Side-chain changes in a minibinder against a Myxococcota acyl-CoA thioesterase

An exposed β-strand presents a mixed chemical problem: its backbone needs hydrogen-bond partners, while its side chains offer both charged and nonpolar surfaces. The target, an acyl-CoA thioesterase from Myxococcota, presents such a strand beside a helix, and a 72-residue minibinder is modelled against both. All structures and outcomes described here are computed predictions that no experiment has verified.

Target sequence: MSAAPRSVKVRFTVPFHHCDPLNVVWHGRYTEYFEVARTELFTSIALDVPAIRALGYKMFITDLRCRYMFPLHYGDKFEVTATIRESTPFIRVSYEVENLTHKRKSARASTTLATTDAHGRLFPETPDALLSRIHA

Starting binder sequence: SREERRRRAERAARAVRDRLEAQGIDPHDFAVRYDPDGEDGEPEFDLFLLSDDPEVRERIPRAFLEAVAQYQ

A model of the two together, with the target as the first chain:
Amino acid sequence: MSAAPRSVKVRFTVPFHHCDPLNVVWHGRYTEYFEVARTELFTSIALDVPAIRALGYKMFITDLRCRYMFPLHYGDKFEVTATIRESTPFIRVSYEVENLTHKRKSARASTTLATTDAHGRLFPETPDALLSRIHA
Amino acid sequence: SREERRRRAERAARAVRDRLEAQGIDPHDFAVRYDPDGEDGEPEFDLFLLSDDPEVRERIPRAFLEAVAQYQ
Repeated sequence: MSAAPRSVKVRFTVPFHHCDPLNVVWHGRYTEYFEVARTELFTSIALDVPAIRALGYKMFITDLRCRYMFPLHYGDKFEVTATIRESTPFIRVSYEVENLTHKRKSARASTTLATTDAHGRLFPETPDALLSRIHA
Repeated sequence: SREERRRRAERAARAVRDRLEAQGIDPHDFAVRYDPDGEDGEPEFDLFLLSDDPEVRERIPRAFLEAVAQYQ
């Protein structure tokens, strides 16, 4: 039996300026929701951007997956759950978006993060320094 | 059938790619795949980023997410 994966939940309310004329969130905005949740997740395990830089690394998203199931409208409350699903050879973070106002799953997504040195050269696997923080 | 699902997958991926190209995004900077048997057997779109340019890496994911929403 493995330990529970690292996860955070972040709550939002849909602001007016995120929406198209039909009061539906412009879907490009989801990158911002994912980024906020991912940042909070990594901060909770001491792998925020300054910590990664201090170790001599950079991280880059190599791929993104997504599927939409139900929209977010102006004024809706929603929750993004970001979870580390895989840590080697690359870090994969999943995102579950739940529309709390309508009690419906809104979207599922994931991002894969590769680690590079300070000059951008790709490591073939997540460095042990990062793995130790993820699994601590 | 499996072949019909594959053909739909190829058309779906092409539709999203075409939307990104219509926005002036360089086709050498990304790849799109539609995986009909994605995680947990639920179909989903995959974007692969093929450029290390920071501006490209920020712009393409935003455009991709909108294109997928418009397809679905």

The binder's second strand pairs with target T62 to C66, and its second helix reaches target Y68 and the region from W26 to E32. Each step makes one change to the binder and is compared with the reference, the best design so far, which is initially the starting sequence.

The first step examines L47->F. This leucine in the pairing strand rests against target L64 and hydrogen-bonds to it, backbone to backbone. Predicted binding is greatly diminished. The model finds no reliable placement for the variant, perhaps because the rigid ring is too large for the leucine's space.

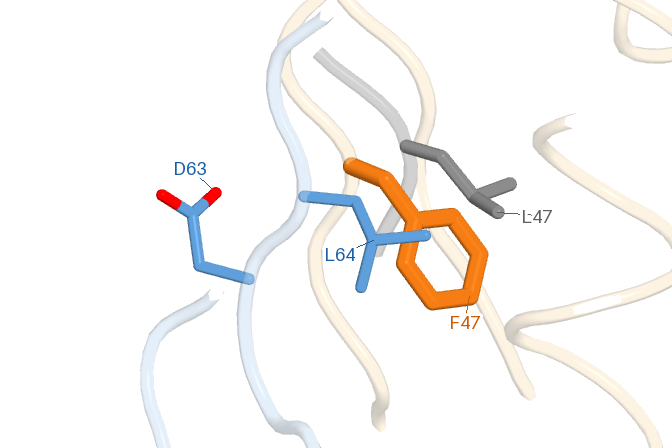
L47->F beside target D63 and L64, with the old side chain gray, the new one orange and target residues blue. The close-ups each come from a single predicted structure, whose polar contacts are dashed; the discussion ignores those that don't recur across predictions.

V68->M alters a second-helix valine that lies against target C66 and Y68. If it is made, the binder is expected to bind far worse. No dependable complex emerges. Methionine is also nonpolar, so its greater length or lack of branching may be responsible.

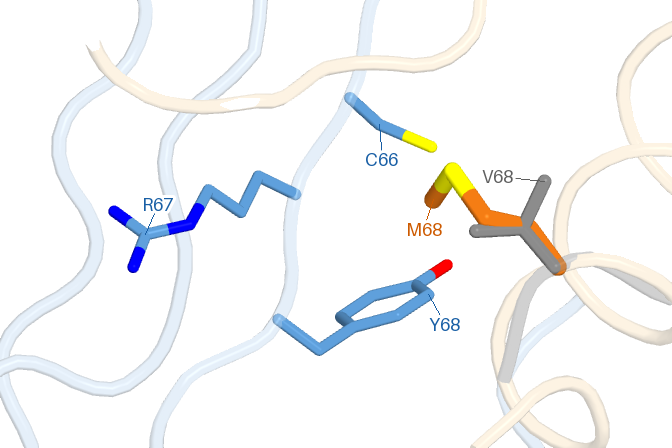
V68->M overlaid on the reference pose, with target C66, R67 and Y68.

E44->D shortens a strand glutamate that only grazes target R65, C66 and R67. Should the binder carry it, predicted affinity holds roughly steady, and the reference stays. The aspartate forms a salt bridge with R65, and binder P43 gains a backbone hydrogen bond to R67. Binder R62, however, approaches the like-charged target R29, which may offset these gains.

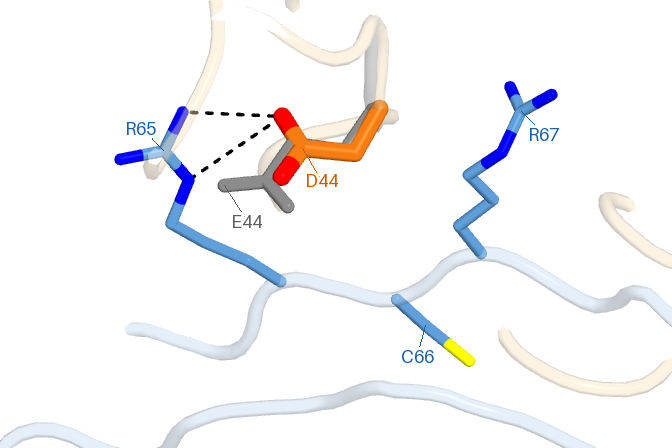
E44->D beside target R65, C66 and R67.

R57->K replaces a second-helix arginine resting on target F60. Judged against the reference, it confers little change in modelled binding and is not kept. Lysine scarcely reaches F60, and binder E39 loses its salt bridge to target R92. Binder E66 gains a hydrogen bond to the backbone of target G28, while binder R62 again nears target R29. These shifts appear to balance.

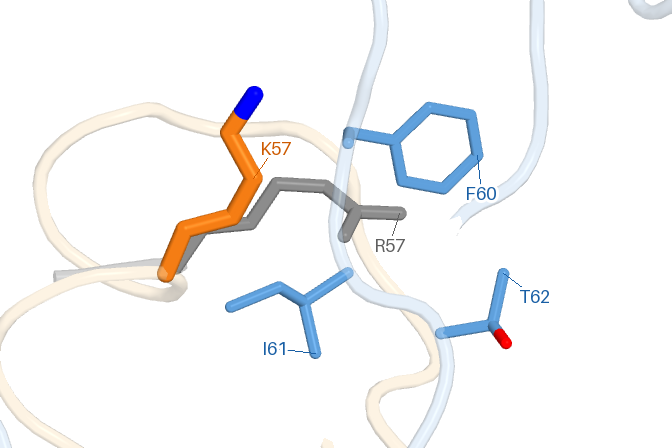
R57->K with target F60, I61 and T62.

Next, L47->R puts a charge in place of the leucine lying on target L64. Computed binding is sharply reduced, and the binder has no convincing pose. A long, charged side chain is probably costly to bury between the paired strands.

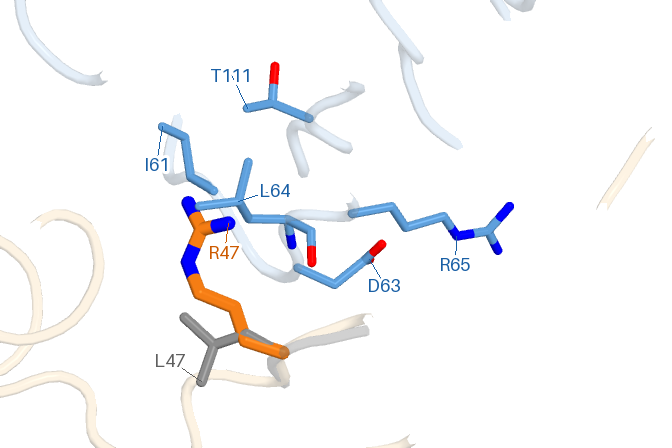
L47->R overlaid on the reference pose, near target I61, D63, L64, R65 and T111.

P36->L changes a loop proline that makes no lasting contact with the target. With it, the binder is predicted to bind better, and this variant becomes the reference. Leucine makes no lasting contact either, and the only addition is binder R62 nearing target R29. The contacts do not explain the gain, though removing proline may relax the loop leading into the pairing strand.

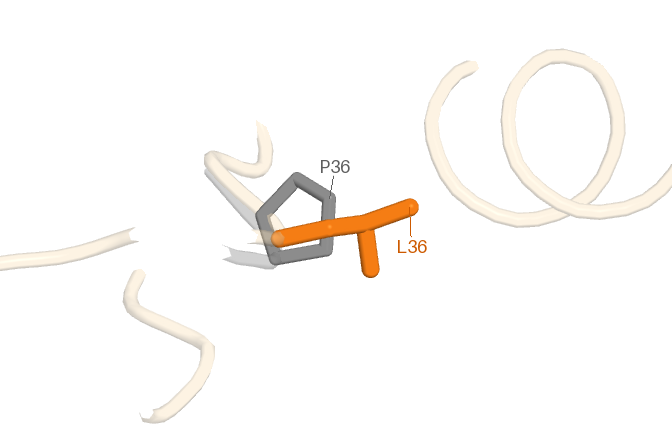
P36->L, with no target residue close enough to be drawn.

V68->T adds polarity to the valine that meets target C66 and Y68. Should the binder carry it, expected affinity falls steeply, and no pose can be assigned with confidence. Threonine is nearly the same shape as valine, which suggests that a hydroxyl in place of a methyl suits this nonpolar contact poorly.

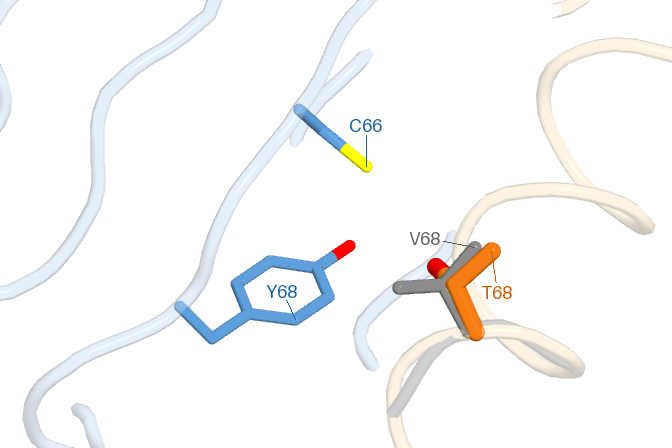
V68->T overlaid on the reference pose, with target C66 and Y68.

A69->E enlarges a helix alanine nestled against target H27 and Y68. Relative to the reference, it confers much weaker predicted binding. The model cannot settle on a complex, plausibly because a carboxylate finds neither room nor a partner where a methyl group fits.

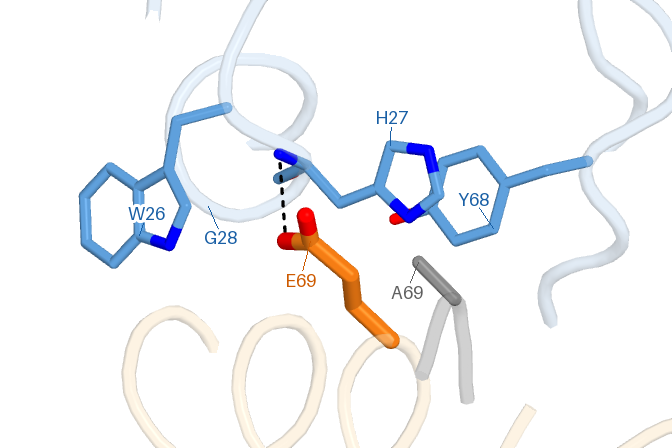
A69->E among target W26, H27, G28 and Y68.

Here F45->V is examined, at a strand residue whose backbone hydrogen-bonds to that of target C66. Modelled binding is greatly diminished. Valine merely brushes target L64, R65 and C66, and the hydrogen bond disappears. Binder E44 no longer packs on target R65, and binder R62 leaves target R29. Since the lost bond belongs to the backbone, the ring may act indirectly, by holding the strand in position.

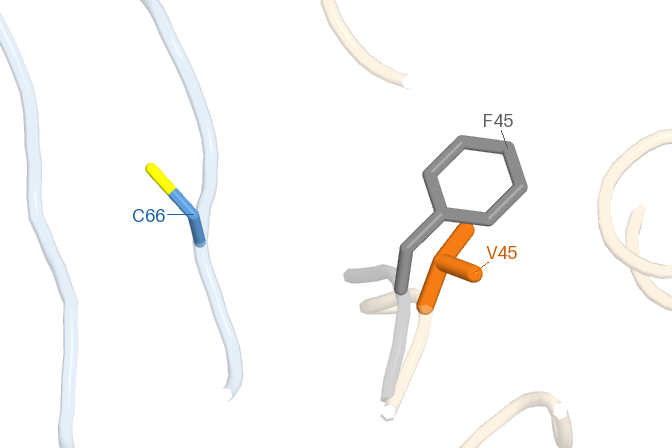
F45->V beside target C66.

Q72->R replaces the binder's terminal glutamine, which lies on target Y68 and hydrogen-bonds to its backbone. If it is made, the binder is expected to bind much worse. Arginine keeps no consistent contact. The shorter, neutral amide seems to secure this end of the helix in a way that arginine cannot.

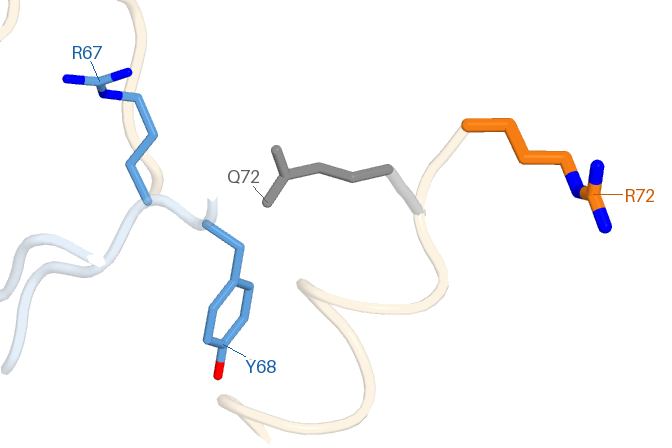
Q72->R with target R67 and Y68.

V68->A trims the valine at the contact with target C66 and Y68. In a binder carrying it, predicted affinity drops a long way. Alanine only skims C66 and loses Y68. Together with methionine and threonine, this suggests that the position needs both valine's size and its nonpolar surface.

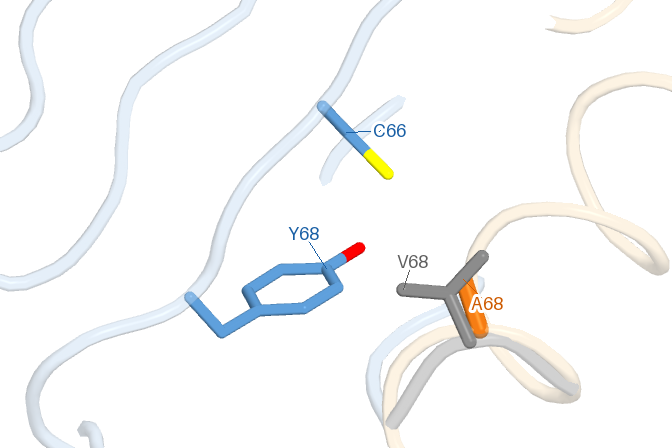
V68->A with target C66 and Y68.

D46->V removes a strand aspartate that packs against target R65 and forms a salt bridge with it. Judged against the reference, it confers improved computed binding and is carried forward alongside P36->L. Valine retains the packing without the charge pair. Its strong preference for β-strands may be worth more than the salt bridge, particularly with other binder acids near R65.

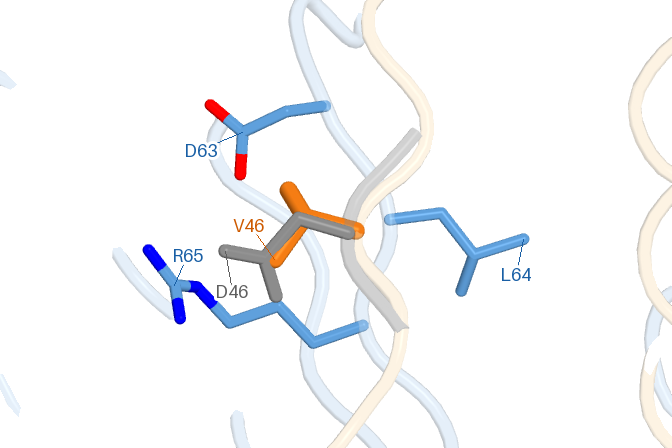
D46->V beside target D63, L64 and R65.

The next step examines F64->D, at a helix phenylalanine that contacts target L64. Predicted binding is severely weakened, with no trustworthy pose. Aspartate probably removes nonpolar cover from the leucine and leaves a charge in its place.

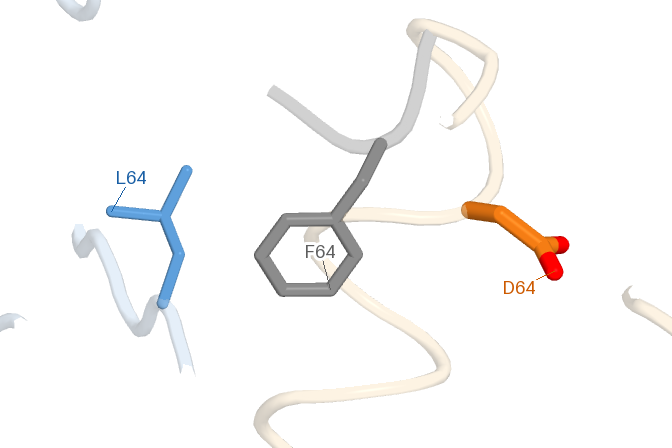
F64->D beside target L64.

L47->F is now applied to the reference bearing P36->L/D46->V, where the leucine still meets target L64 through backbone and side chain. The binder is again expected to bind far worse. This time a complex forms and phenylalanine keeps both contacts. Binder F64 and V68 gain packing on target C66, but binder L49 loses target I61. The ring may fit only by displacing its neighbours.

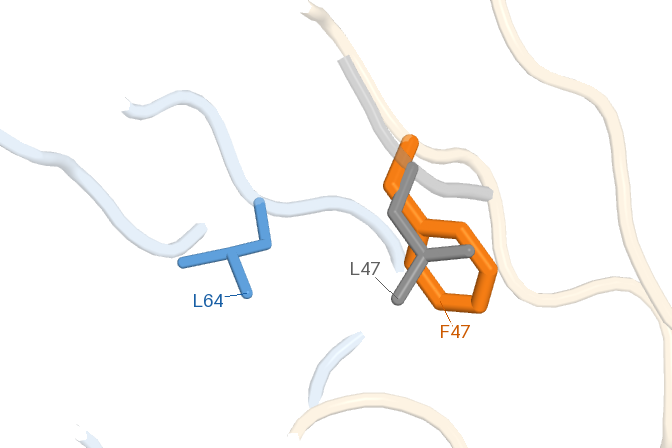
L47->F with target L64.

L49->F enlarges a strand leucine that touches target I61 and pairs with the backbone of target T62. Should the binder carry it, predicted affinity rises, and the change joins the reference. Phenylalanine preserves the hydrogen bond and spreads over I61, T62 and D63. Unlike position 47, this end of the strand apparently has room for a ring.

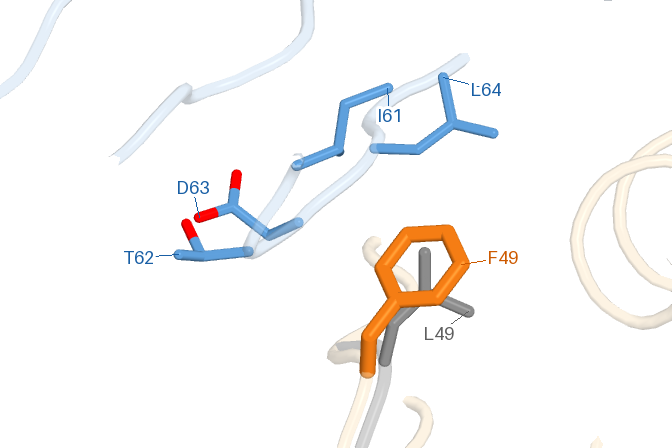
L49->F along target I61, T62, D63 and L64.

E44->W replaces a glutamate that, in the current reference, packs on target R65 and forms a salt bridge with it. Compared with that design, it confers about the same modelled binding and is not adopted. Tryptophan covers target R65, C66, A109 and S110, but the salt bridges from binder E44 and D35 to R65 are both lost. Added packing may simply compensate for lost charge pairing.

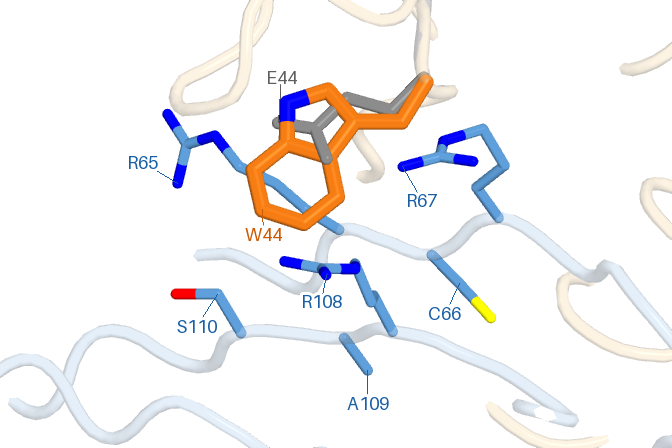
E44->W near target R65, C66, R67, R108, A109 and S110.

Here R57->W is examined. The arginine rests on target F60 and now also hydrogen-bonds to the backbone of target I61. Predicted binding is diminished, and the reference stays. Tryptophan keeps the F60 contact but loses the hydrogen bond. Since lysine was tolerated earlier, a flexible, positive side chain may suit this position better than a bulky ring.

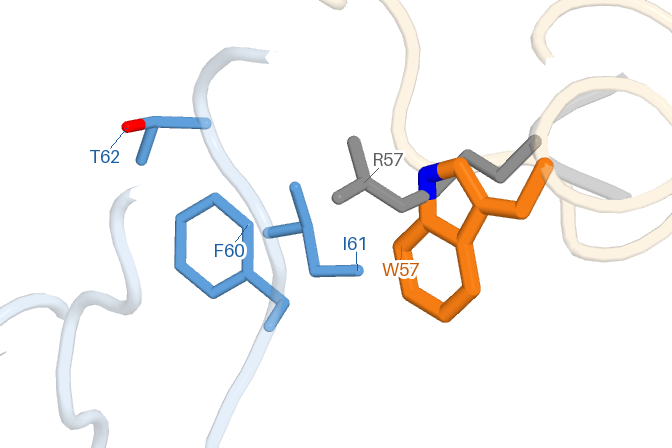
R57->W with target F60, I61 and T62.

The best design overall carries P36->L/D46->V/L49->F. It is predicted to bind far better than the starting design, and its interface is modelled with confidence.

Final binder sequence: SREERRRRAERAARAVRDRLEAQGIDPHDFAVRYDLDGEDGEPEFVLFFLSDDPEVRERIPRAFLEAVAQYQ

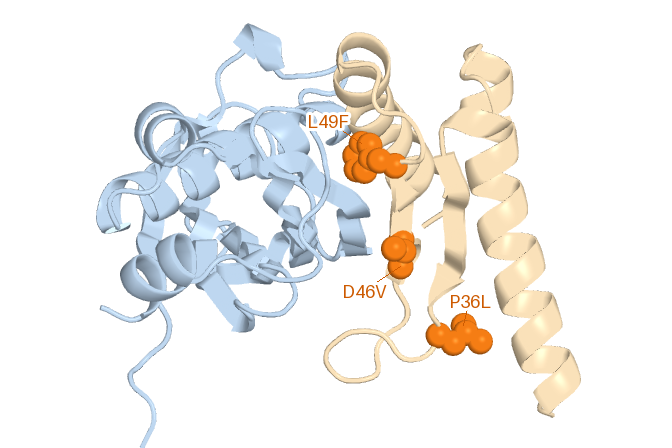
The final complex, with the target pale blue, the binder pale orange and the side chains that differ from the start as orange spheres.

The predictions favor a binder that pairs its backbone with target T62, L64 and C66 through positions 49, 47 and 45. Along that strand they prefer phenylalanine at 45 and 49, valine at 46 and leucine at 47. On the helix they favor close nonpolar packing, with binder F64 on target L64 and binder V68 and A69 on target Y68, which binder Q72 also hydrogen-bonds. Binder L65 and E66 make extensive contacts but are untested.

The periphery appears more forgiving. Binder acids pair with target R65, R92 and R108, yet position 44 accepts aspartate or tryptophan, position 57 accepts lysine, and loop position 36 does better with leucine than proline. The predictions argue against charge at binder positions 47, 64, 69 and 72, rings at 47 and 57, a smaller residue at 45, and a longer, smaller or more polar replacement for V68.